# Fitting a minibinder to arsenate reductase

How does a small protein grip a surface that carries both kinds of charge? At this site on arsenate reductase, arginines and lysines lie close to aspartates and glutamates, so a side chain attracted to one neighbor may be repelled by the next. All structures and shifts in binding described here come from computation, with no measurement to confirm them.

Target sequence: MTTTIYHNPNCGTSRNVLALIRNSGEEPEVIEYLKTPPSRERLVALIAAMGIPVHDLLRRKGTPYDELGLDDPKFSDDELIDLMLAHPILINRPIVETPLGTRLCRPSEAVLEILPNPQQGEFRKEDGERVVDADGRRVNESAAR

Starting 74-residue binder: QLLYYGYYNYDGRYYDFYYLYQNDPAFRRKFRRRQRRRRQLRRQQGGQQTLQDELMDIDEDIDEMMDEIAYALQ

The predicted pose of the binder on its target:
């Protein structure tokens, strides 16, 4: 029933996703995971629900990824998860959880695939790019099929 | 500065970014507009903008725009 976003307010993608959730008429639970990291059990559950490889959740640039040598295929999933918990900046963002699914929402409009309610009007990203028109429809609908 | 960061794209899309930036004026204008808007937002919030902040913004916009293209093609 509740939409949750694992949010970084310094990330443009994360801000656009939060705004898209709000443009559907929902106020999500906002977790600033850099301040309040998820428990290990919670992070494991999120990754499982996203259905992606653990390594695909890693954020590289602006993090200790290279210093930690995370390209090395010897790292197990458990080791990568423990490193994310020790260094929450490594967790890519935003992760959104709704009754319809859990996704790493990159690009921002990927969140539209798991929002239970329609967009309530035109939406523009912070850079002025229109994603949703005044009727609540995606502007480039080829991927919406 | 763009060419420098195009070579370090994390997802291996830096060749696609470089090609579009050089050959698609609309793509180039969109990228430059996003960068200007990020700089404007940082100034409006009263924070001092470091070179590291600017470099991270470039990387983030490259990734976001390339993700947008990949998503639209699905």

The binder's helix 2 offers basic residues to the target's loop around D127. Its helix 3 offers acids to the target's K61, R93 and K125, and a tyrosine to the region around P107. Each candidate adds mutations to the best design so far and is compared with it.

## 1. Positions 38 and 74

What happens when R goes to Y at position 38 and Q to W at position 74? The candidate scores far below the starting design. The binder's R38, in helix 2, lies near the target's like-charged R15, while its terminal Q74 has no lasting contact. Removing a repulsion seems sensible, but the variant cannot be placed reliably, and the old contacts do not explain why.

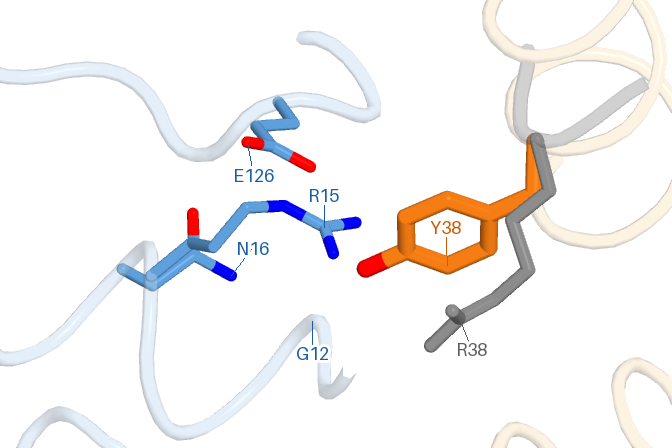
R to Y at position 38 near the target's G12, R15, N16 and E126, with the old side chain gray, the new one orange and target residues blue. Only one of the repeated predictions is pictured each time, with dashes for its possible hydrogen bonds; the discussion ignores those that don't recur across predictions.

## 2. Positions 56 and 68

How does helix 3 take M to D at position 56 and E to P at position 68? The modelled interface deteriorates sharply, with no dependable pose. The binder's M56 has no steady partner, but its E68 rests on the target's P107 and forms a salt bridge with K125. Proline removes that charge and lacks the backbone NH a helix needs, making it the likelier cause.

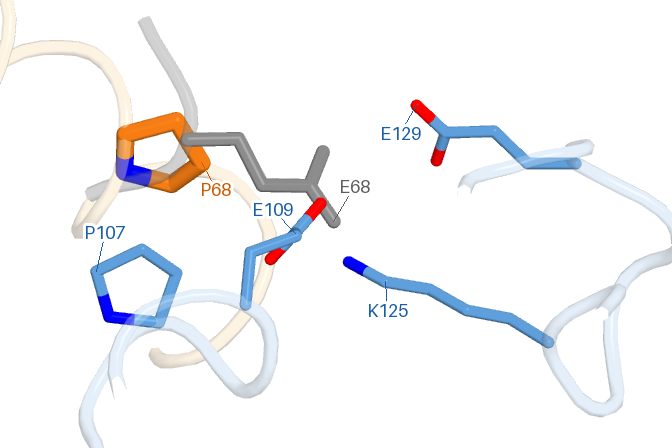
E to P at position 68, with the target's P107, E109, K125 and E129.

## 3. Positions 63 and 71

What about D to T at position 63 and Y to R at position 71, both in helix 3? The pair is expected to hurt greatly, leaving the pose uncertain. The binder's D63 only grazes the target's R106, whereas its Y71 lies against P107, E109, A110 and E113 and hydrogen-bonds to E113. Arginine suits those acids in charge, but may be a poor substitute for a broad ring.

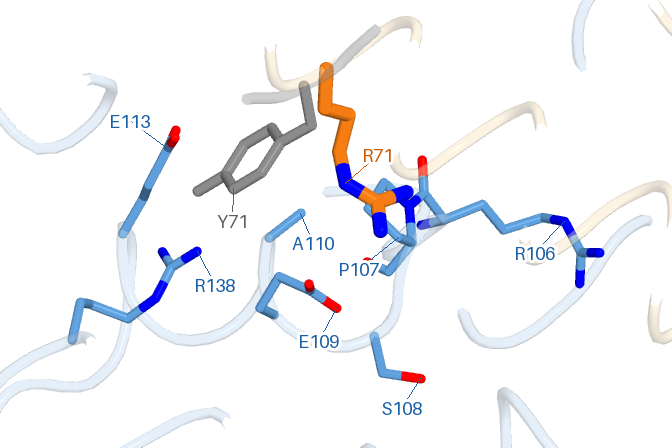
Y to R at position 71, with target residues including P107, E109, A110 and E113.

## 4. Positions 59 and 64

Where do D to E at position 59 and E to P at position 64 lead? They score far below the start, without a settled pose. In the binder's helix 3, D59 pairs with the target's K61 and E64 with K125. The first mutation keeps its charge; the second loses it and may also bend the helix.

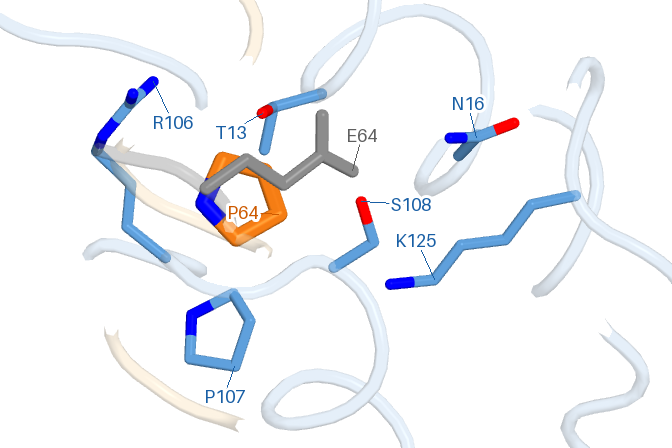
E to P at position 64, with target residues including T13, P107, S108 and K125.

## 5. Positions 33, 34 and 59

Suppose R goes to K at position 33, R to I at position 34 and D to E at position 59? The candidate is far inferior by the score and has no reliable placement. In helix 2, the binder's R33 hydrogen-bonds to the backbone of the target's D127, and its R34 forms salt bridges with D127 and E129. Isoleucine cannot make those bridges, though the other mutations may contribute.

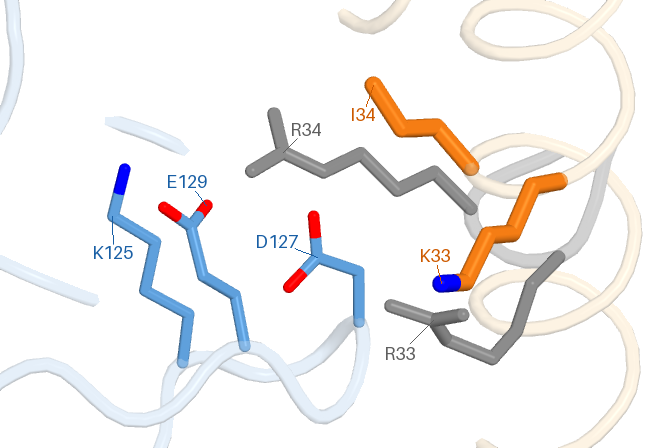
R to I at position 34 and R to K at position 33, with the target's K125, D127 and E129.

## 6. Positions 40 and 63

What follows from Q to E at position 40 and D to E at position 63? The candidate is predicted to bind more tightly and becomes the best design so far. Position 40, in helix 2, has no steady contact either way. At 63, a glancing touch becomes a salt bridge with the target's R106, plausibly because glutamate reaches one carbon farther. Both mutations carry forward.

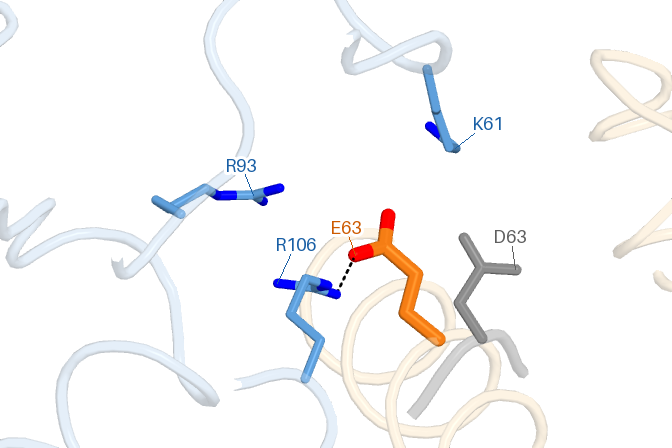
D to E at position 63, with the target's K61, R93 and R106.

## 7. Positions 10 and 63

How do Y to L at position 10 and E to K at position 63 fare? The modelled interface deteriorates badly, and no pose is trustworthy. The binder's Y10, in helix 1, merely brushes the target's R60. Lysine at 63 replaces the partner of the target's R106 with a like charge, which probably matters more.

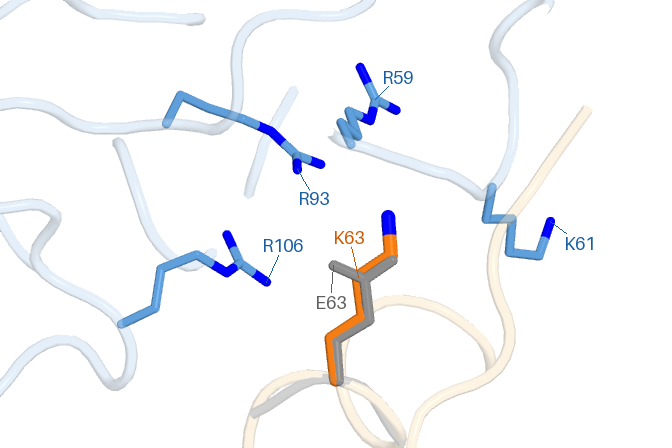
E to K at position 63, with the target's R59, K61, R93 and R106.

## 8. Positions 11, 63 and 71

What comes of D to Q at position 11, E to T at position 63 and Y to K at position 71? The trio scores far below the best design so far, with no clear pose. These binder positions touch the target's R60, R106 and P107 region, respectively. Two acids and a ring go at once, so the blame cannot be divided.

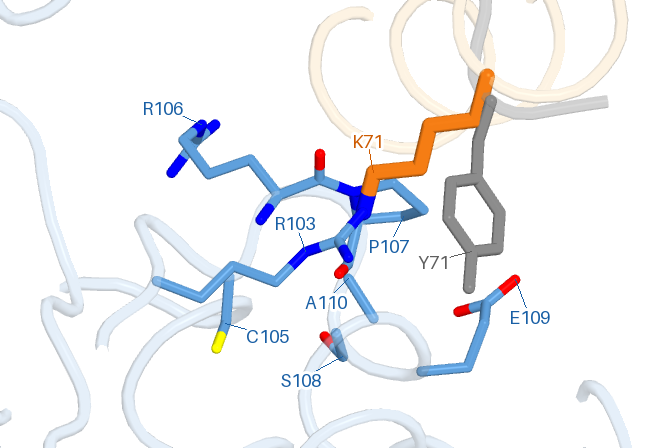
Y to K at position 71, with target residues including R106, P107, E109 and A110.

## 9. Positions 8 and 68

And Y to F at position 8 with E to P at position 68? This is expected to hurt severely, and the placement is unresolved. The binder's Y8 sits in a loop without a steady partner. Proline at 68 now appears in two poor candidates, strengthening the suspicion that it disturbs the helix or the bridge to the target's K125.

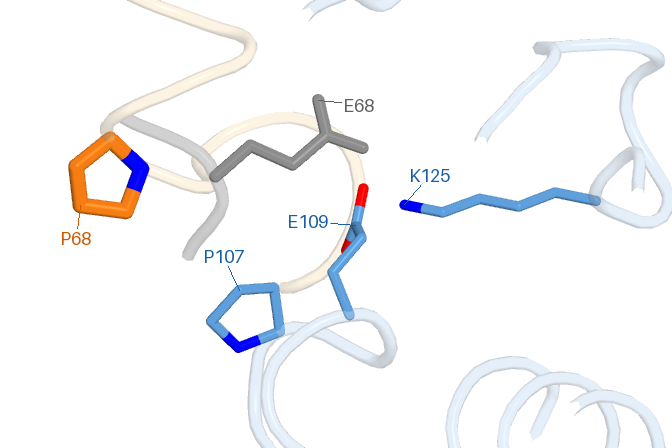
E to P at position 68, with the target's P107, E109 and K125.

## 10. Positions 34 and 63

What results from R to M at position 34 and E to K at position 63? The candidate is far inferior by the score, lacking a convincing pose. Methionine is long but has no charge for the target's D127 and E129, while lysine would again face R106. Either could be enough.

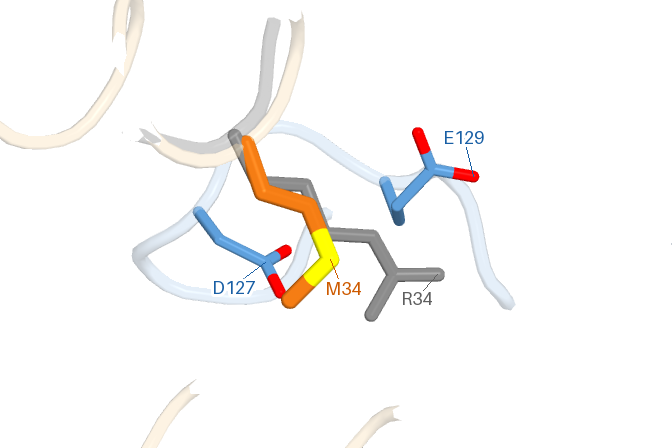
R to M at position 34, with the target's D127 and E129.

## 11. Positions 68 and 71

What if E goes to W at position 68 and Y to D at position 71? The modelled interface deteriorates greatly, and the pose is indeterminate. Tryptophan cannot form the salt bridge with the target's K125. Aspartate gives up the ring and would put negative charge beside the target's E109 and E113.

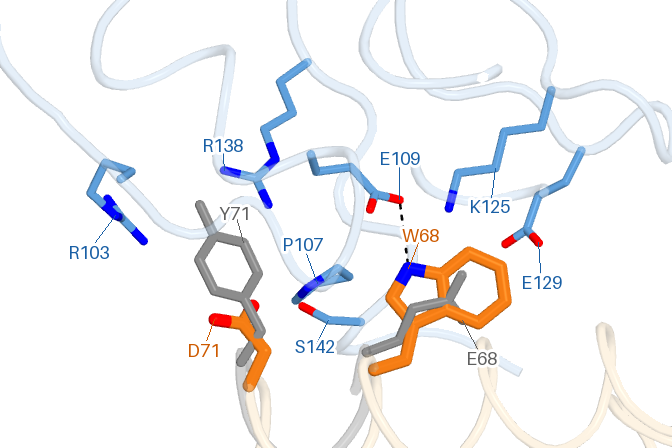
Y to D at position 71 and E to W at position 68, with target residues including P107, E109, K125 and E129.

## 12. Positions 10 and 11

How does helix 1 respond to Y to D at position 10 and D to Y at position 11? The candidate scores about level and is not kept. Both positions lose touch with the target's R60, and the binder's R38 loses a bridge to E126. Its Y4 and Y5 now rest on the target's R60 and K61, perhaps compensating.

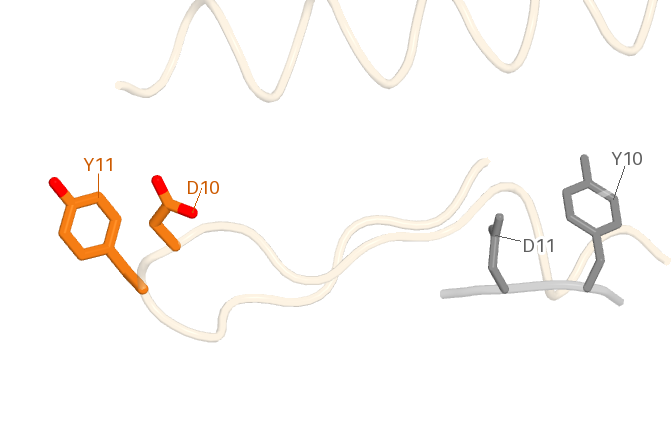
Y to D at position 10 and D to Y at position 11, with no target residue near enough to draw.

## 13. Positions 11 and 68

What do D to L at position 11 and E to Q at position 68 do? The binder is predicted to bind much more weakly. Its L11 loses contact with the target's R60. Its Q68 stays on P107 and hydrogen-bonds to E109 and E129, but gives up the K125 salt bridge, and its R33 loses a bridge to E129. Since candidate 12 tolerates losing the contact at 11, the charge at 68 looks more important.

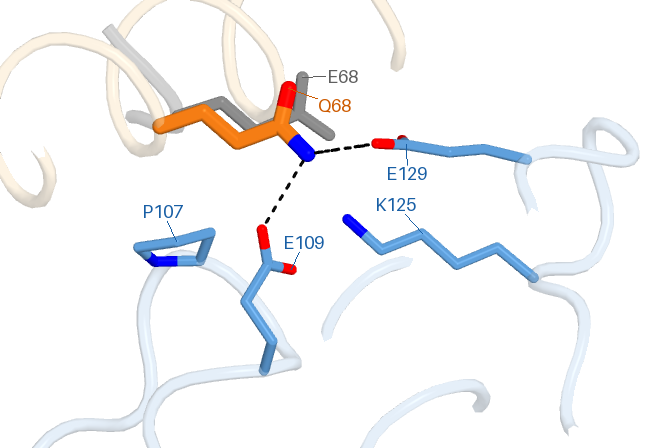
E to Q at position 68, with the target's P107, E109, K125 and E129.

## 14. Positions 8, 43 and 59

What about Y to G at position 8, R to Q at position 43 and D to E at position 59? Together they are expected to help, and all three carry forward. Neither loop position 8 nor helix 2 position 43 holds the target, before or after. Position 59 loses its bridge to the target's K61, while the binder's D11 gains one to R60. That exchange does not clearly explain the gain.

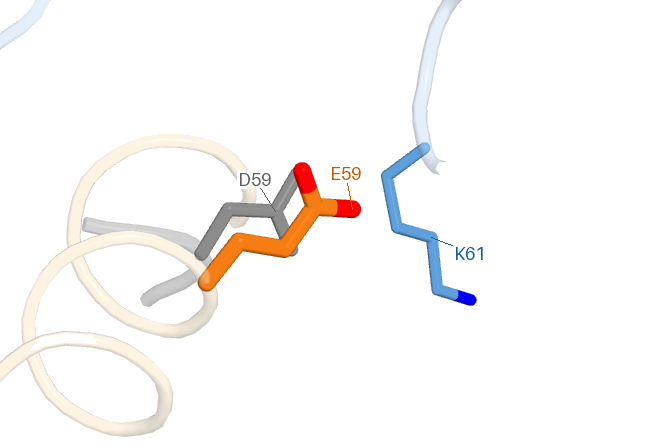
D to E at position 59, with the target's K61.

## 15. Positions 18 and 22

What follows Y to L at position 18 and Q to R at position 22? The candidate scores far below the best design so far. Neither helix 1 position has a steady target contact in either version, yet the pose shifts. The binder's D11 loses its bridge to the target's R60, and its E64 loses contacts with P107 and the S108 backbone. The effect is presumably indirect, perhaps through the binder's own packing.

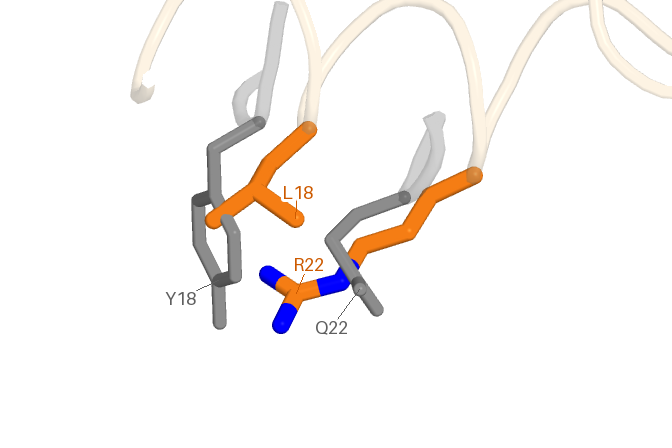
Y to L at position 18 and Q to R at position 22, with no target residue near enough to draw.

## 16. Positions 37 and 63

How do R to D at position 37 and E to D at position 63 compare? The candidate is inferior by the score. In helix 2, the binder's R37 rests on the target's D127, which the like-charged D37 hardly reaches. The shorter acid at 63 pairs with the target's K61 instead of R106. The pose shifts, and the binder's D11 bridge to R60 and Y71 contact with E109 disappear.

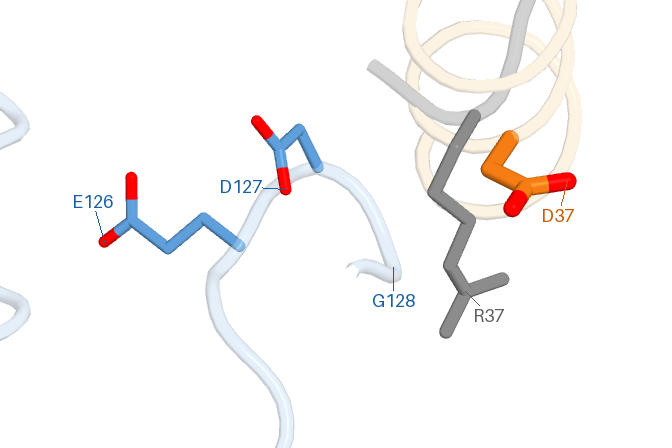
R to D at position 37, with the target's E126, D127 and G128.

## 17. Positions 51 and 61

What happens with L to A at position 51 and D to N at position 61, both in helix 3? The modelled interface improves greatly, and both mutations are kept. Position 51 makes no steady contact before or after. The binder's D61 lies near the target's D127, and neutral asparagine removes that like-charge pairing. As the pose shifts, the binder's R38 leaves the target's R15 and bridges to D127. Relieved repulsion is a plausible cause, although neither mutation is tested alone.

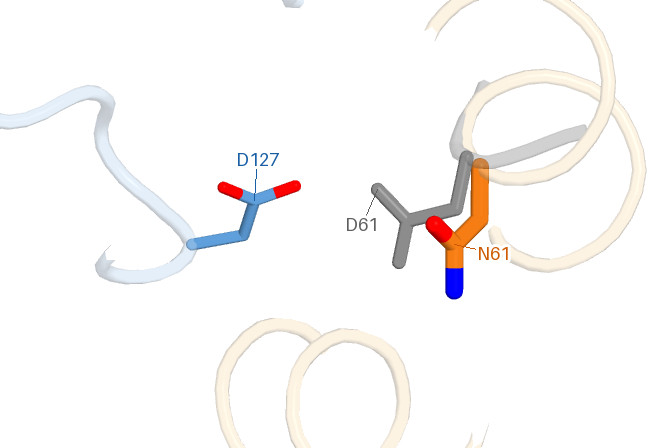
D to N at position 61, with the target's D127.

## What this target wants

The best design overall is candidate 17, which also carries the mutations of candidates 6 and 14. It scores far above the start, and its interface is predicted with confidence.

Final sequence: QLLYYGYGNYDGRYYDFYYLYQNDPAFRRKFRRRQRRRRELRQQQGGQQTAQDELMDIEENIEEMMDEIAYALQ

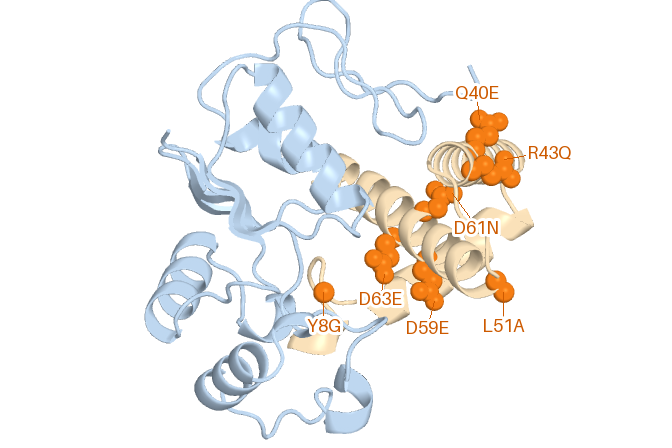
The final complex, with the target pale blue, the binder pale orange and side chains that differ from the start as orange spheres.

The predictions favor charge matched patch by patch. On helix 2, the binder's K30, R34, R37 and R38 supply long basic side chains for the target's D127 and E129. On helix 3, its E63 and D67 pair with R106, and its E64 and E68 with K125. Its Y71 lays a ring across P107 and A110 while hydrogen-bonding to E113 and R138.

They also favor a neutral residue at binder position 61, near the target's acidic loop. They disfavor proline at 64 or 68, lysine or threonine at 63, loss of charge at 34 or 68, and charged replacements for Y71. Because every candidate combines mutations, these preferences remain inferences, and even positions away from the interface deserve care.